Tuning a nanobody against an RNase III domain

The target was the double-stranded RNA-binding domain (DRBM) of ribonuclease 3 from Psychromonas ingrahamii, and the binder was a 125-residue nanobody.

Target sequence: DPKTRLQEHLQSRKQPLPIYEVLEIKGEAHNQRFTMSCSIDGLKSVQGQGTSRRKAEQIAANKMLDSLSG

Starting nanobody: QVQLVESGGGSVQAGGSLRLSCAASGSNFSNYAFGWFRQAPGKEREGVAALYSPAGLIYYANSVKGRFTVSLDNAKNTVYLQMNSLKPEDTALYYCAAREGFTIRWTLPEKYDYWGQGTQVTVSA

The predicted pose of the binder on its target:
Amino acid sequence: DPKTRLQEHLQSRKQPLPIYEVLEIKGEAHNQRFTMSCSIDGLKSVQGQGTSRRKAEQIAANKMLDSLSG
Amino acid sequence: QVQLVESGGGSVQAGGSLRLSCAASGSNFSNYAFGWFRQAPGKEREGVAALYSPAGLIYYANSVKGRFTVSLDNAKNTVYLQMNSLKPEDTALYYCAAREGFTIRWTLPEKYDYWGQGTQVTVSA
Repeated sequence: DPKTRLQEHLQSRKQPLPIYEVLEIKGEAHNQRFTMSCSIDGLKSVQGQGTSRRKAEQIAANKMLDSLSG
Repeated sequence: QVQLVESGGGSVQAGGSLRLSCAASGSNFSNYAFGWFRQAPGKEREGVAALYSPAGLIYYANSVKGRFTVSLDNAKNTVYLQMNSLKPEDTALYYCAAREGFTIRWTLPEKYDYWGQGTQVTVSA
């Protein structure tokens, strides 16, 4: 789970936990697309999109993990 | 066809209170966001408050925090703006706006598809 991995990465370095924020929800009630941001204190935020809040957060967390690794 | 009708505007002395109402009709509003905007003469329309009930998201402009409260009565499809401790600078034409879904850019009028006619609020010193 990318959210868990990101949290563990930051905690091992004694850094603040990531903040997730809903940026947009589009579509009809039964067919929605969520855009979520993931930000870490002082760093540029990343975004993820998915069919649920959780899926969008997972995608955003993965993108943040990728940016931290390289 | 979505319609929004504001009411509850009027004249009040500084320090007073007013409660604005926005009755929504013409759709299922369970996945709608609602916003309150205001426009004073010679100024741009500005966001005052917004609410997206499915996610429990509520936003206020800094100028009204602690004084204004937005709420929704789901049974009546009616959005309220309780305005307390009113100041002369709150004088404006107040609009209700609506959109399906949510946006963090809640202060941008172009993000809302439906608008009411506005209700005038006048606060005298």

The site centred on a strand of the target running from E21 to I25 and the loop after it, which includes G27, E28, A29 and Q32. The target's F34, on another strand, and R53, in a helix, completed the patch.

All structures and binding effects described here came from computation, and none was measured. Each trial made one swap in the best design so far, called the baseline. Residues are numbered sequentially along each chain, without an antibody numbering scheme.

1. N28T, in CDR1, presumably left the nanobody on par with the baseline in binding the target. Both asparagine and threonine are small and polar, so the chemical change was modest. Neither the starting design nor the variant could be placed reliably on the target, which left no contacts to compare. The starting design remained the baseline.

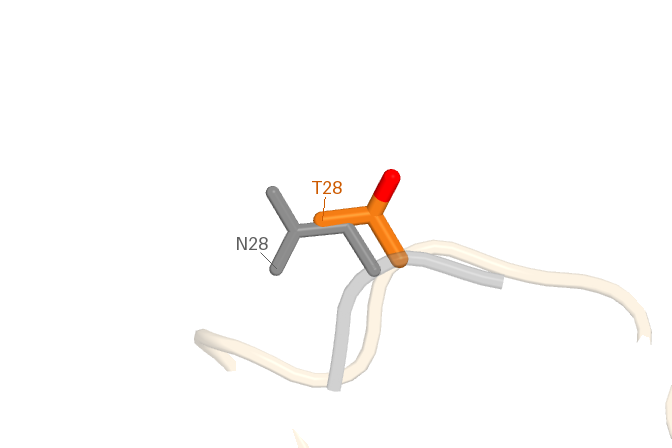
N28T in close-up, with the old side chain gray and the new one orange; target residues are blue in these views, but none is near enough to appear here. Each close-up shows one of several predicted models, with close polar atoms joined by dashes; the text follows the consensus of the predictions, so the two can differ.

2. Given R99E, in CDR3, the variant was expected to fall short of the baseline. The swap turned a positive charge into a negative one. An added acid might be unwelcome near a strand that already carries the target's E21 and E24, but that was only a guess, since neither design had a trustworthy binding geometry. R99 stayed.

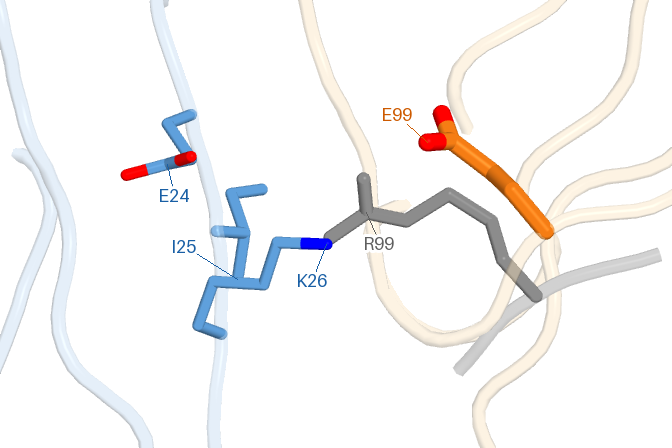
R99E, shown with the target's E24, I25 and K26.

3. There was reason to expect that I58T, in CDR2, made binding weaker. Threonine keeps the branched shape of isoleucine but is smaller and more polar. With the placement uncertain before and after, contacts could not explain the loss, and the swap was dropped.

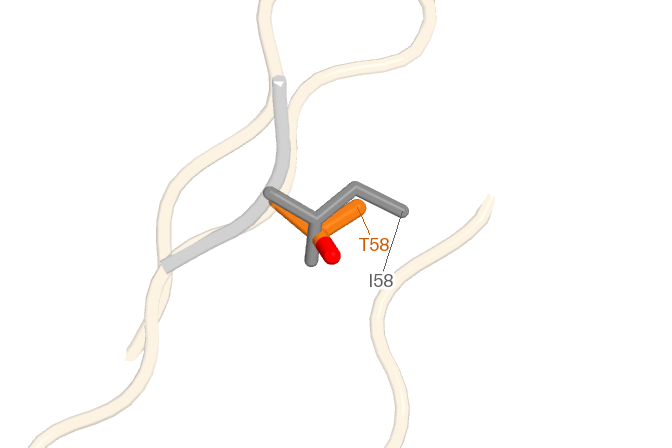
I58T, with the old binder laid onto the new pose and no target residue close enough to draw.

4. Predicted binding after F102Y, in CDR3, was weaker. The swap added only a hydroxyl to the tip of the aromatic ring. Once more, neither complex was modelled firmly enough to show what that group met, and the starting design was kept.

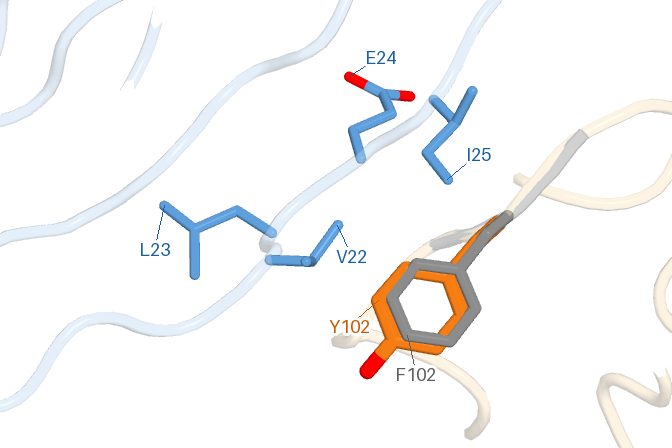
F102Y beside target residues V22, L23, E24 and I25.

5. K111E, a charge reversal in CDR3, was predicted to enhance affinity. The nanobody now settled into an interpretable position on the target, yet E111 itself made no lasting contact there. The benefit may have been indirect, perhaps through the shape that CDR3 adopted, but the contacts did not reveal a cause. K111E was carried forward into the new baseline.

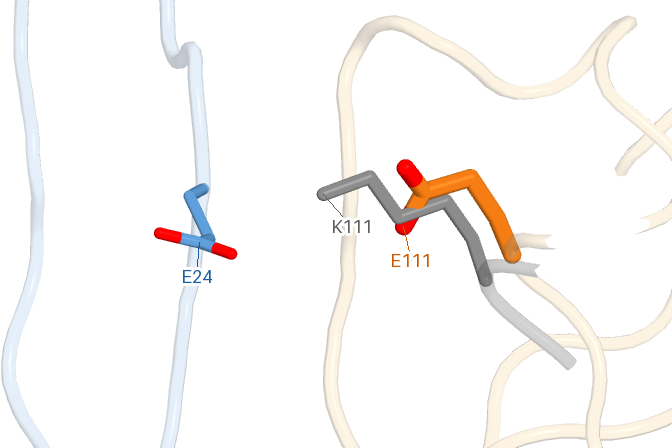
K111E, shown with the target's E24.

6. T103V, also in CDR3, presumably made the nanobody a far poorer binder than the baseline. T103 had only grazed the target's L23 and E24, but with valine there the complex could no longer be modelled with confidence. The two side chains are nearly the same shape, with a methyl in valine where threonine has a hydroxyl. That hydroxyl may have supported the loop or suited the polar surroundings of E24. T103 was retained.

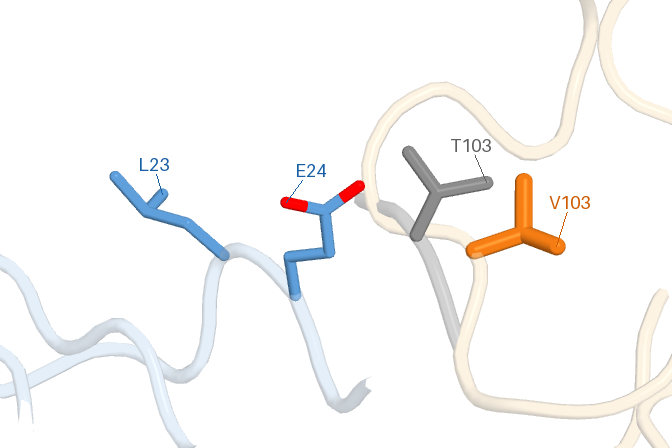
T103V near the target's L23 and E24, with the variant laid onto the earlier design's pose.

7. With L57W, in CDR2, the variant was expected to roughly equal the baseline. Leucine had rested against the target's V22, and tryptophan did the same, so this spot seemed able to accommodate a much larger hydrophobic group. Elsewhere, the nanobody's R99 gained a salt bridge to the target's E24. Together, the extra bulk and the new charge pair brought no clear advantage, and the baseline kept L57.

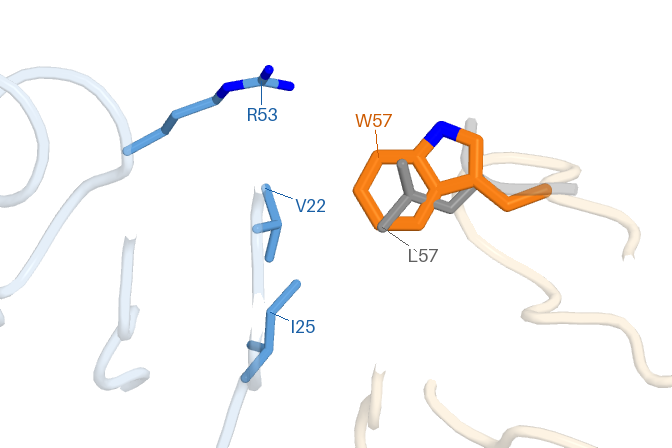
L57W among target residues V22, I25 and R53.

8. The prediction for F29L, in CDR1, pointed to stronger binding. Neither phenylalanine nor leucine was in steady contact with the target, so the interface offered no direct explanation. This position often tucks into the body of a nanobody, and a smaller hydrophobic residue could have changed how CDR1 sat. F29L joined K111E in the baseline.

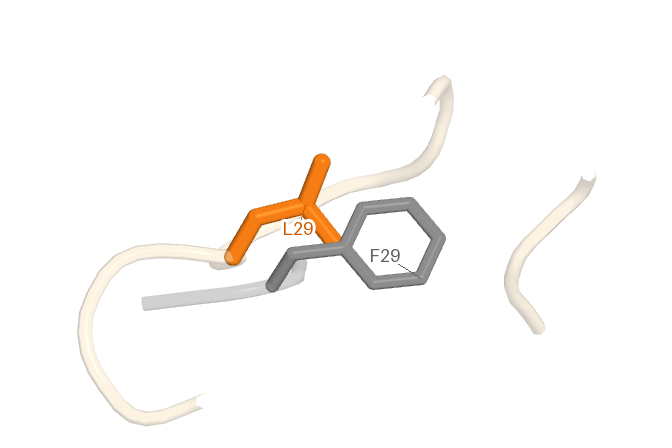
F29L, with no target residue close enough to be drawn.

9. Modelled binding after F102Y, now tried on the updated baseline, was much weaker. F102 had lain against the target's V22, L23 and I25, while its backbone formed a hydrogen bond with the backbone of I25. The tyrosine variant had no dependable placement. A hydroxyl is costly to bury among hydrophobic groups without a partner, and it also lengthens the side chain. Either effect could account for tyrosine faring poorly both here and in trial 4. The swap was discarded.

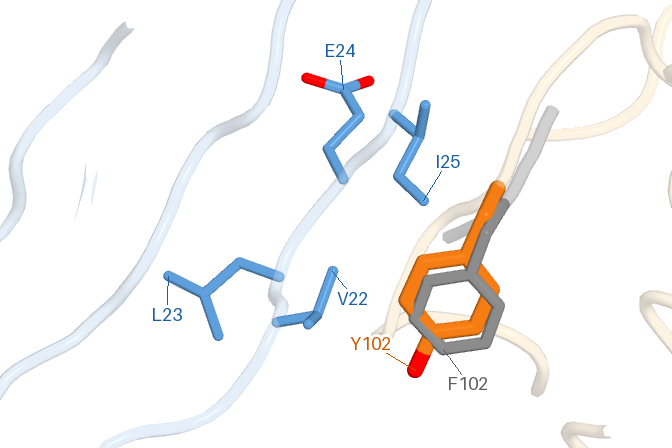
F102Y, shown with the target's V22, L23, E24 and I25.

10. F102L was predicted to reduce affinity sharply. Leucine kept the position hydrophobic, but the model no longer found a convincing arrangement to replace the one in which F102 spanned the target's V22, L23 and I25. Greasiness alone was apparently not enough, and the reach and flat face of the phenyl ring probably mattered too. F102 stayed.

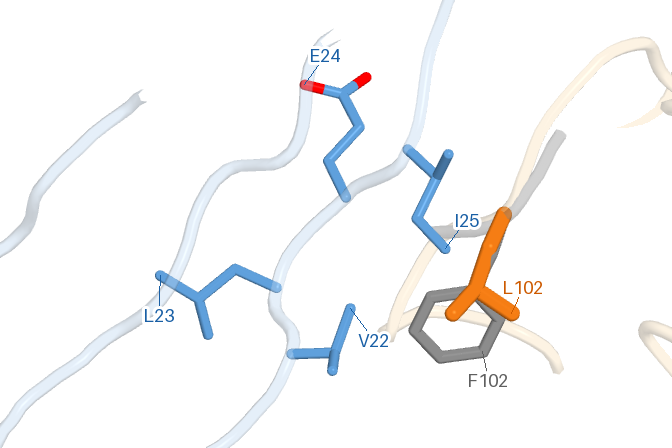
F102L next to target residues V22, L23, E24 and I25.

11. R99F presumably left binding about level with the baseline. Arginine had only brushed the target's I25, and phenylalanine made no persistent contact, while the nanobody's N31 picked up a contact with the target's A29. Taken with trial 2, this suggested that position 99 could do without a positive charge, even though a negative one had been disfavoured in the starting design. The baseline did not change.

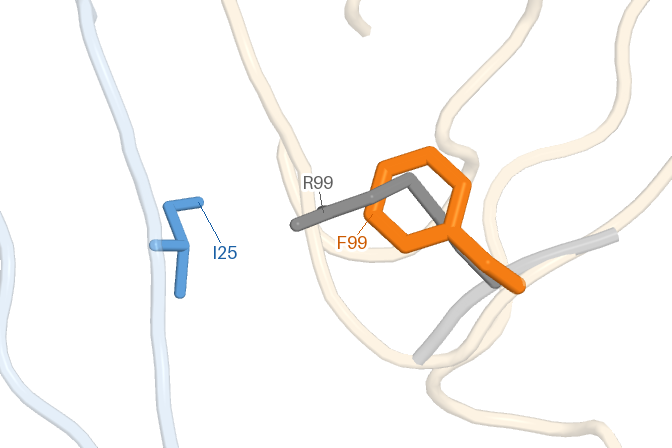
R99F, shown with the target's I25.

12. Given Y52R, in CDR2, the variant was expected to fall far short of the baseline. The tyrosine ring had pressed against the target's I25, and with arginine the nanobody's position became uncertain. A flexible, charged side chain was probably a poor substitute for a rigid ring against that hydrophobic residue. Y52 was kept.

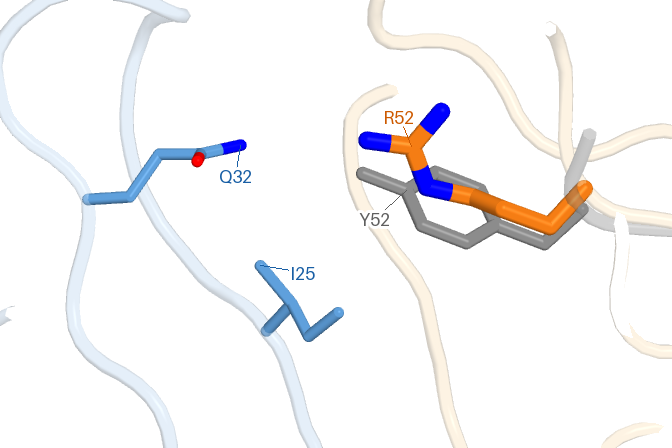
Y52R near the target's I25 and Q32, with the variant laid onto the earlier design's pose.

13. There was reason to expect that Y59L, in CDR2, weakened binding. Tyrosine had made glancing contact with the target's E21, and the shorter leucine had no regular contact with the target at all. A long side chain with a polar tip may have suited this acidic edge of the site, although so faint a contact was thin evidence. The swap was not adopted.

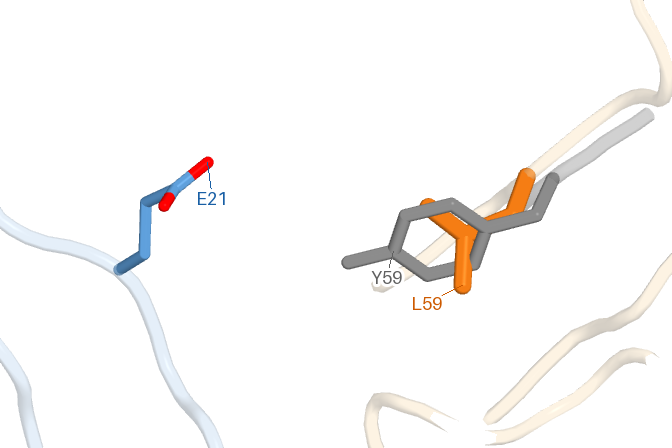
Y59L, shown with the target's E21.

14. Computed binding after A55Q, in CDR2, was much stronger. Alanine had just skimmed the target's R53, whereas glutamine reached the target's F34 and lay against it. The nanobody's N31 also gained contact with the target's A29. Glutamine is polar, but its methylene groups and flat amide can sit well on an aromatic ring, so it plausibly filled space that alanine had left open. The N31 contact had also appeared in trial 11 without a clear benefit, which made F34 the likelier source of the gain. A55Q entered the baseline alongside F29L and K111E.

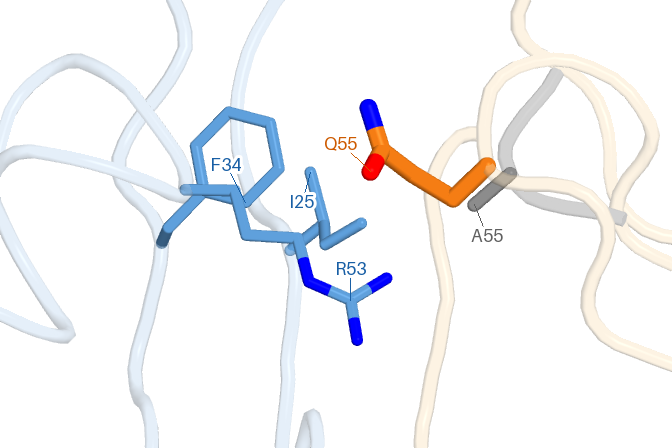
A55Q among target residues I25, F34 and R53.

15. L57Q was predicted to be strongly affinity-reducing. Leucine had been covering the target's V22, and the glutamine variant could not be positioned with any certainty. Since tryptophan had been tolerated here in trial 7, hydrophobic character seemed to matter more than exact size. An amide has no hydrogen-bond partner on a valine side chain and would lose favourable contact with water by lying against it. L57 stayed.

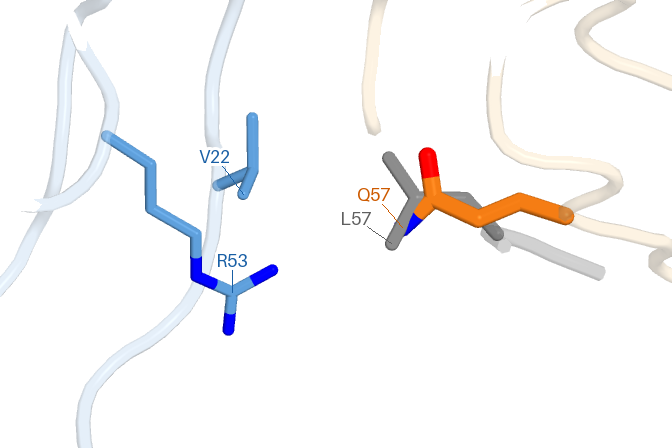
L57Q, shown with the target's V22 and R53.

16. I104Y, in CDR3, presumably made the nanobody far inferior to the baseline. Isoleucine had nestled against the target's E21 and L23, with a backbone-to-backbone hydrogen bond to L23. Tyrosine preserved both interactions with L23 but lost the contact with E21. The compact, branched isoleucine, which also favours an extended backbone, likely fitted along the target's strand better than a long ring did. The swap was dropped.

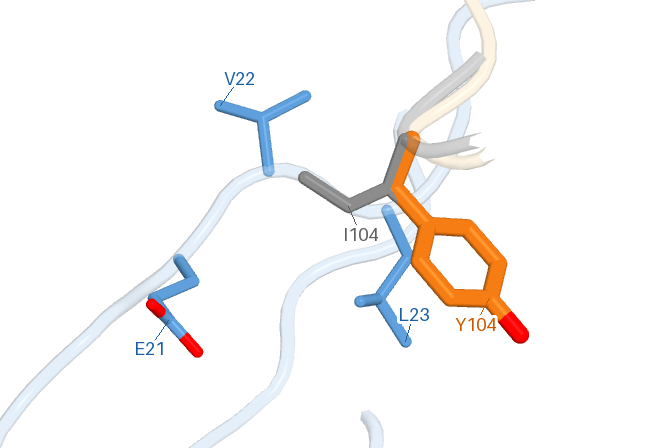
I104Y beside target residues E21, V22 and L23.

17. With Y52L, the variant was expected to lag far behind the baseline. By this stage Y52 both leaned on the target's I25 and formed a hydrogen bond with its Q32. Leucine offered a hydrophobic surface but no ring or hydroxyl, and no reliable complex emerged. Arginine had been able to donate hydrogen bonds and had also fared badly, so the position appeared to favour tyrosine's combination of a rigid ring and a polar tip. Y52 was again retained.

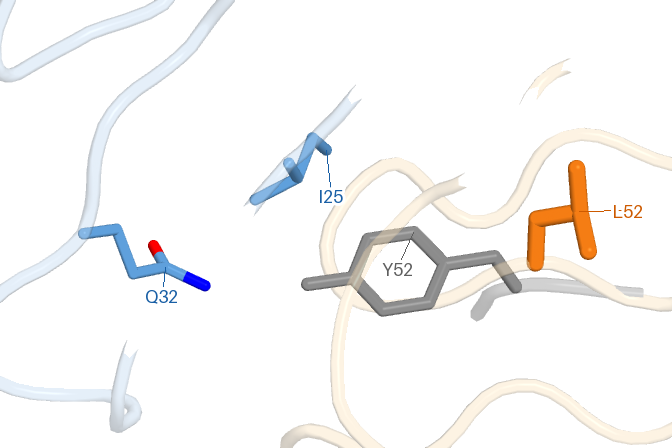
Y52L near the target's I25 and Q32, with the variant laid onto the earlier design's pose.

18. The prediction for F102V pointed to far weaker binding. Valine kept the backbone hydrogen bond and side-chain contact with the target's I25 but no longer reached V22 or L23. The rest of the interface shifted as well. The nanobody's Q55 left the target's F34 for I25, its I104 lost touch with E21, and its E111 came close to the like-charged E24. Together with the tyrosine and leucine results, this suggested that the plain phenyl ring held the surrounding contacts in place. F102 remained in the baseline.

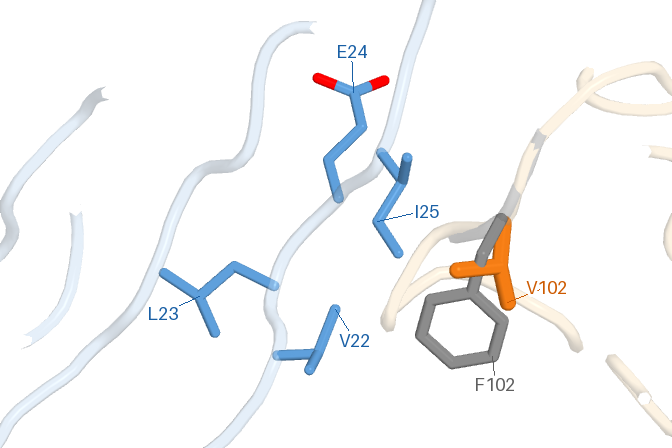
F102V, shown with the target's V22, L23, E24 and I25.

19. Predicted binding after N31S, in CDR1, was weaker. Asparagine had engaged the target's loop, hydrogen-bonding to the backbone of G27 and to Q32 while resting against A29. Serine sustained none of these contacts. It is polar too, but it was probably too short, and its hydroxyl could not stand in for an amide with separate donor and acceptor groups. N31 was kept.

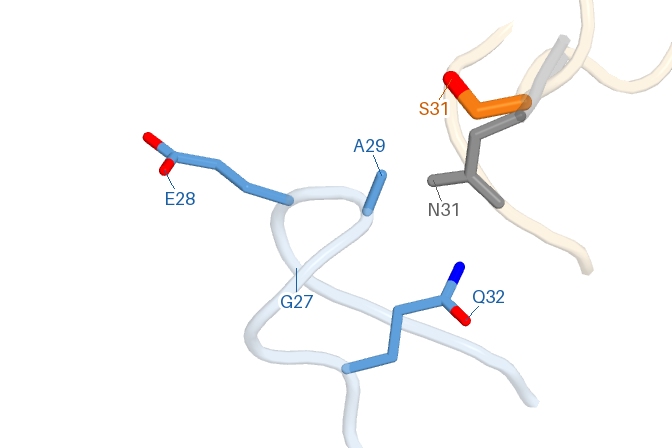
N31S beside target residues G27, E28, A29 and Q32.

The best design overall was the baseline reached in trial 14, carrying F29L, A55Q and K111E. It was predicted to bind far better than the starting nanobody, although confidence in its modelled interface was only moderate.

Final nanobody: QVQLVESGGGSVQAGGSLRLSCAASGSNLSNYAFGWFRQAPGKEREGVAALYSPQGLIYYANSVKGRFTVSLDNAKNTVYLQMNSLKPEDTALYYCAAREGFTIRWTLPEEYDYWGQGTQVTVSA

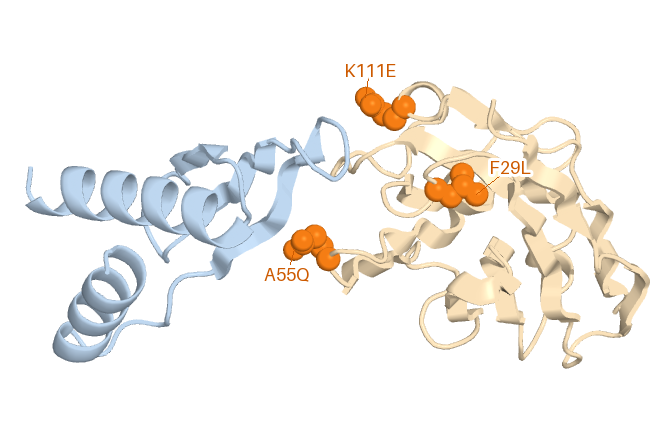
The whole final complex, with the target pale blue, the binder pale orange and the side chains that differ from the start shown as orange spheres.

For this target, the predictions favoured a binder that laid CDR3 along the E21 to I25 strand, pairing backbone with backbone and covering the hydrophobic side chains. Binder position 102 called for phenylalanine across the target's V22, L23 and I25, and position 104 preferred isoleucine to tyrosine against E21 and L23. Between them, threonine was favoured at 103 despite its light contact.

Around that core, the models favoured tyrosine at binder position 52 for the target's I25 and Q32, a hydrophobic residue at 57 for V22, and glutamine over alanine at 55 to reach F34. Asparagine at 31 suited the target's loop at G27, A29 and Q32. Leucine at 29 and glutamate at 111 also improved predicted binding, though neither had a steady contact to explain it.

The predictions argued against shrinking or hydroxylating the ring at 102, replacing the ring at 52, putting a polar side chain at 57, and shortening the residues at 31 or 59. They also warned against relying on backbone pairing alone: the hydrogen bonds at 102 and 104 survived swaps that were expected to bind far worse, so the side chains had to fit as well.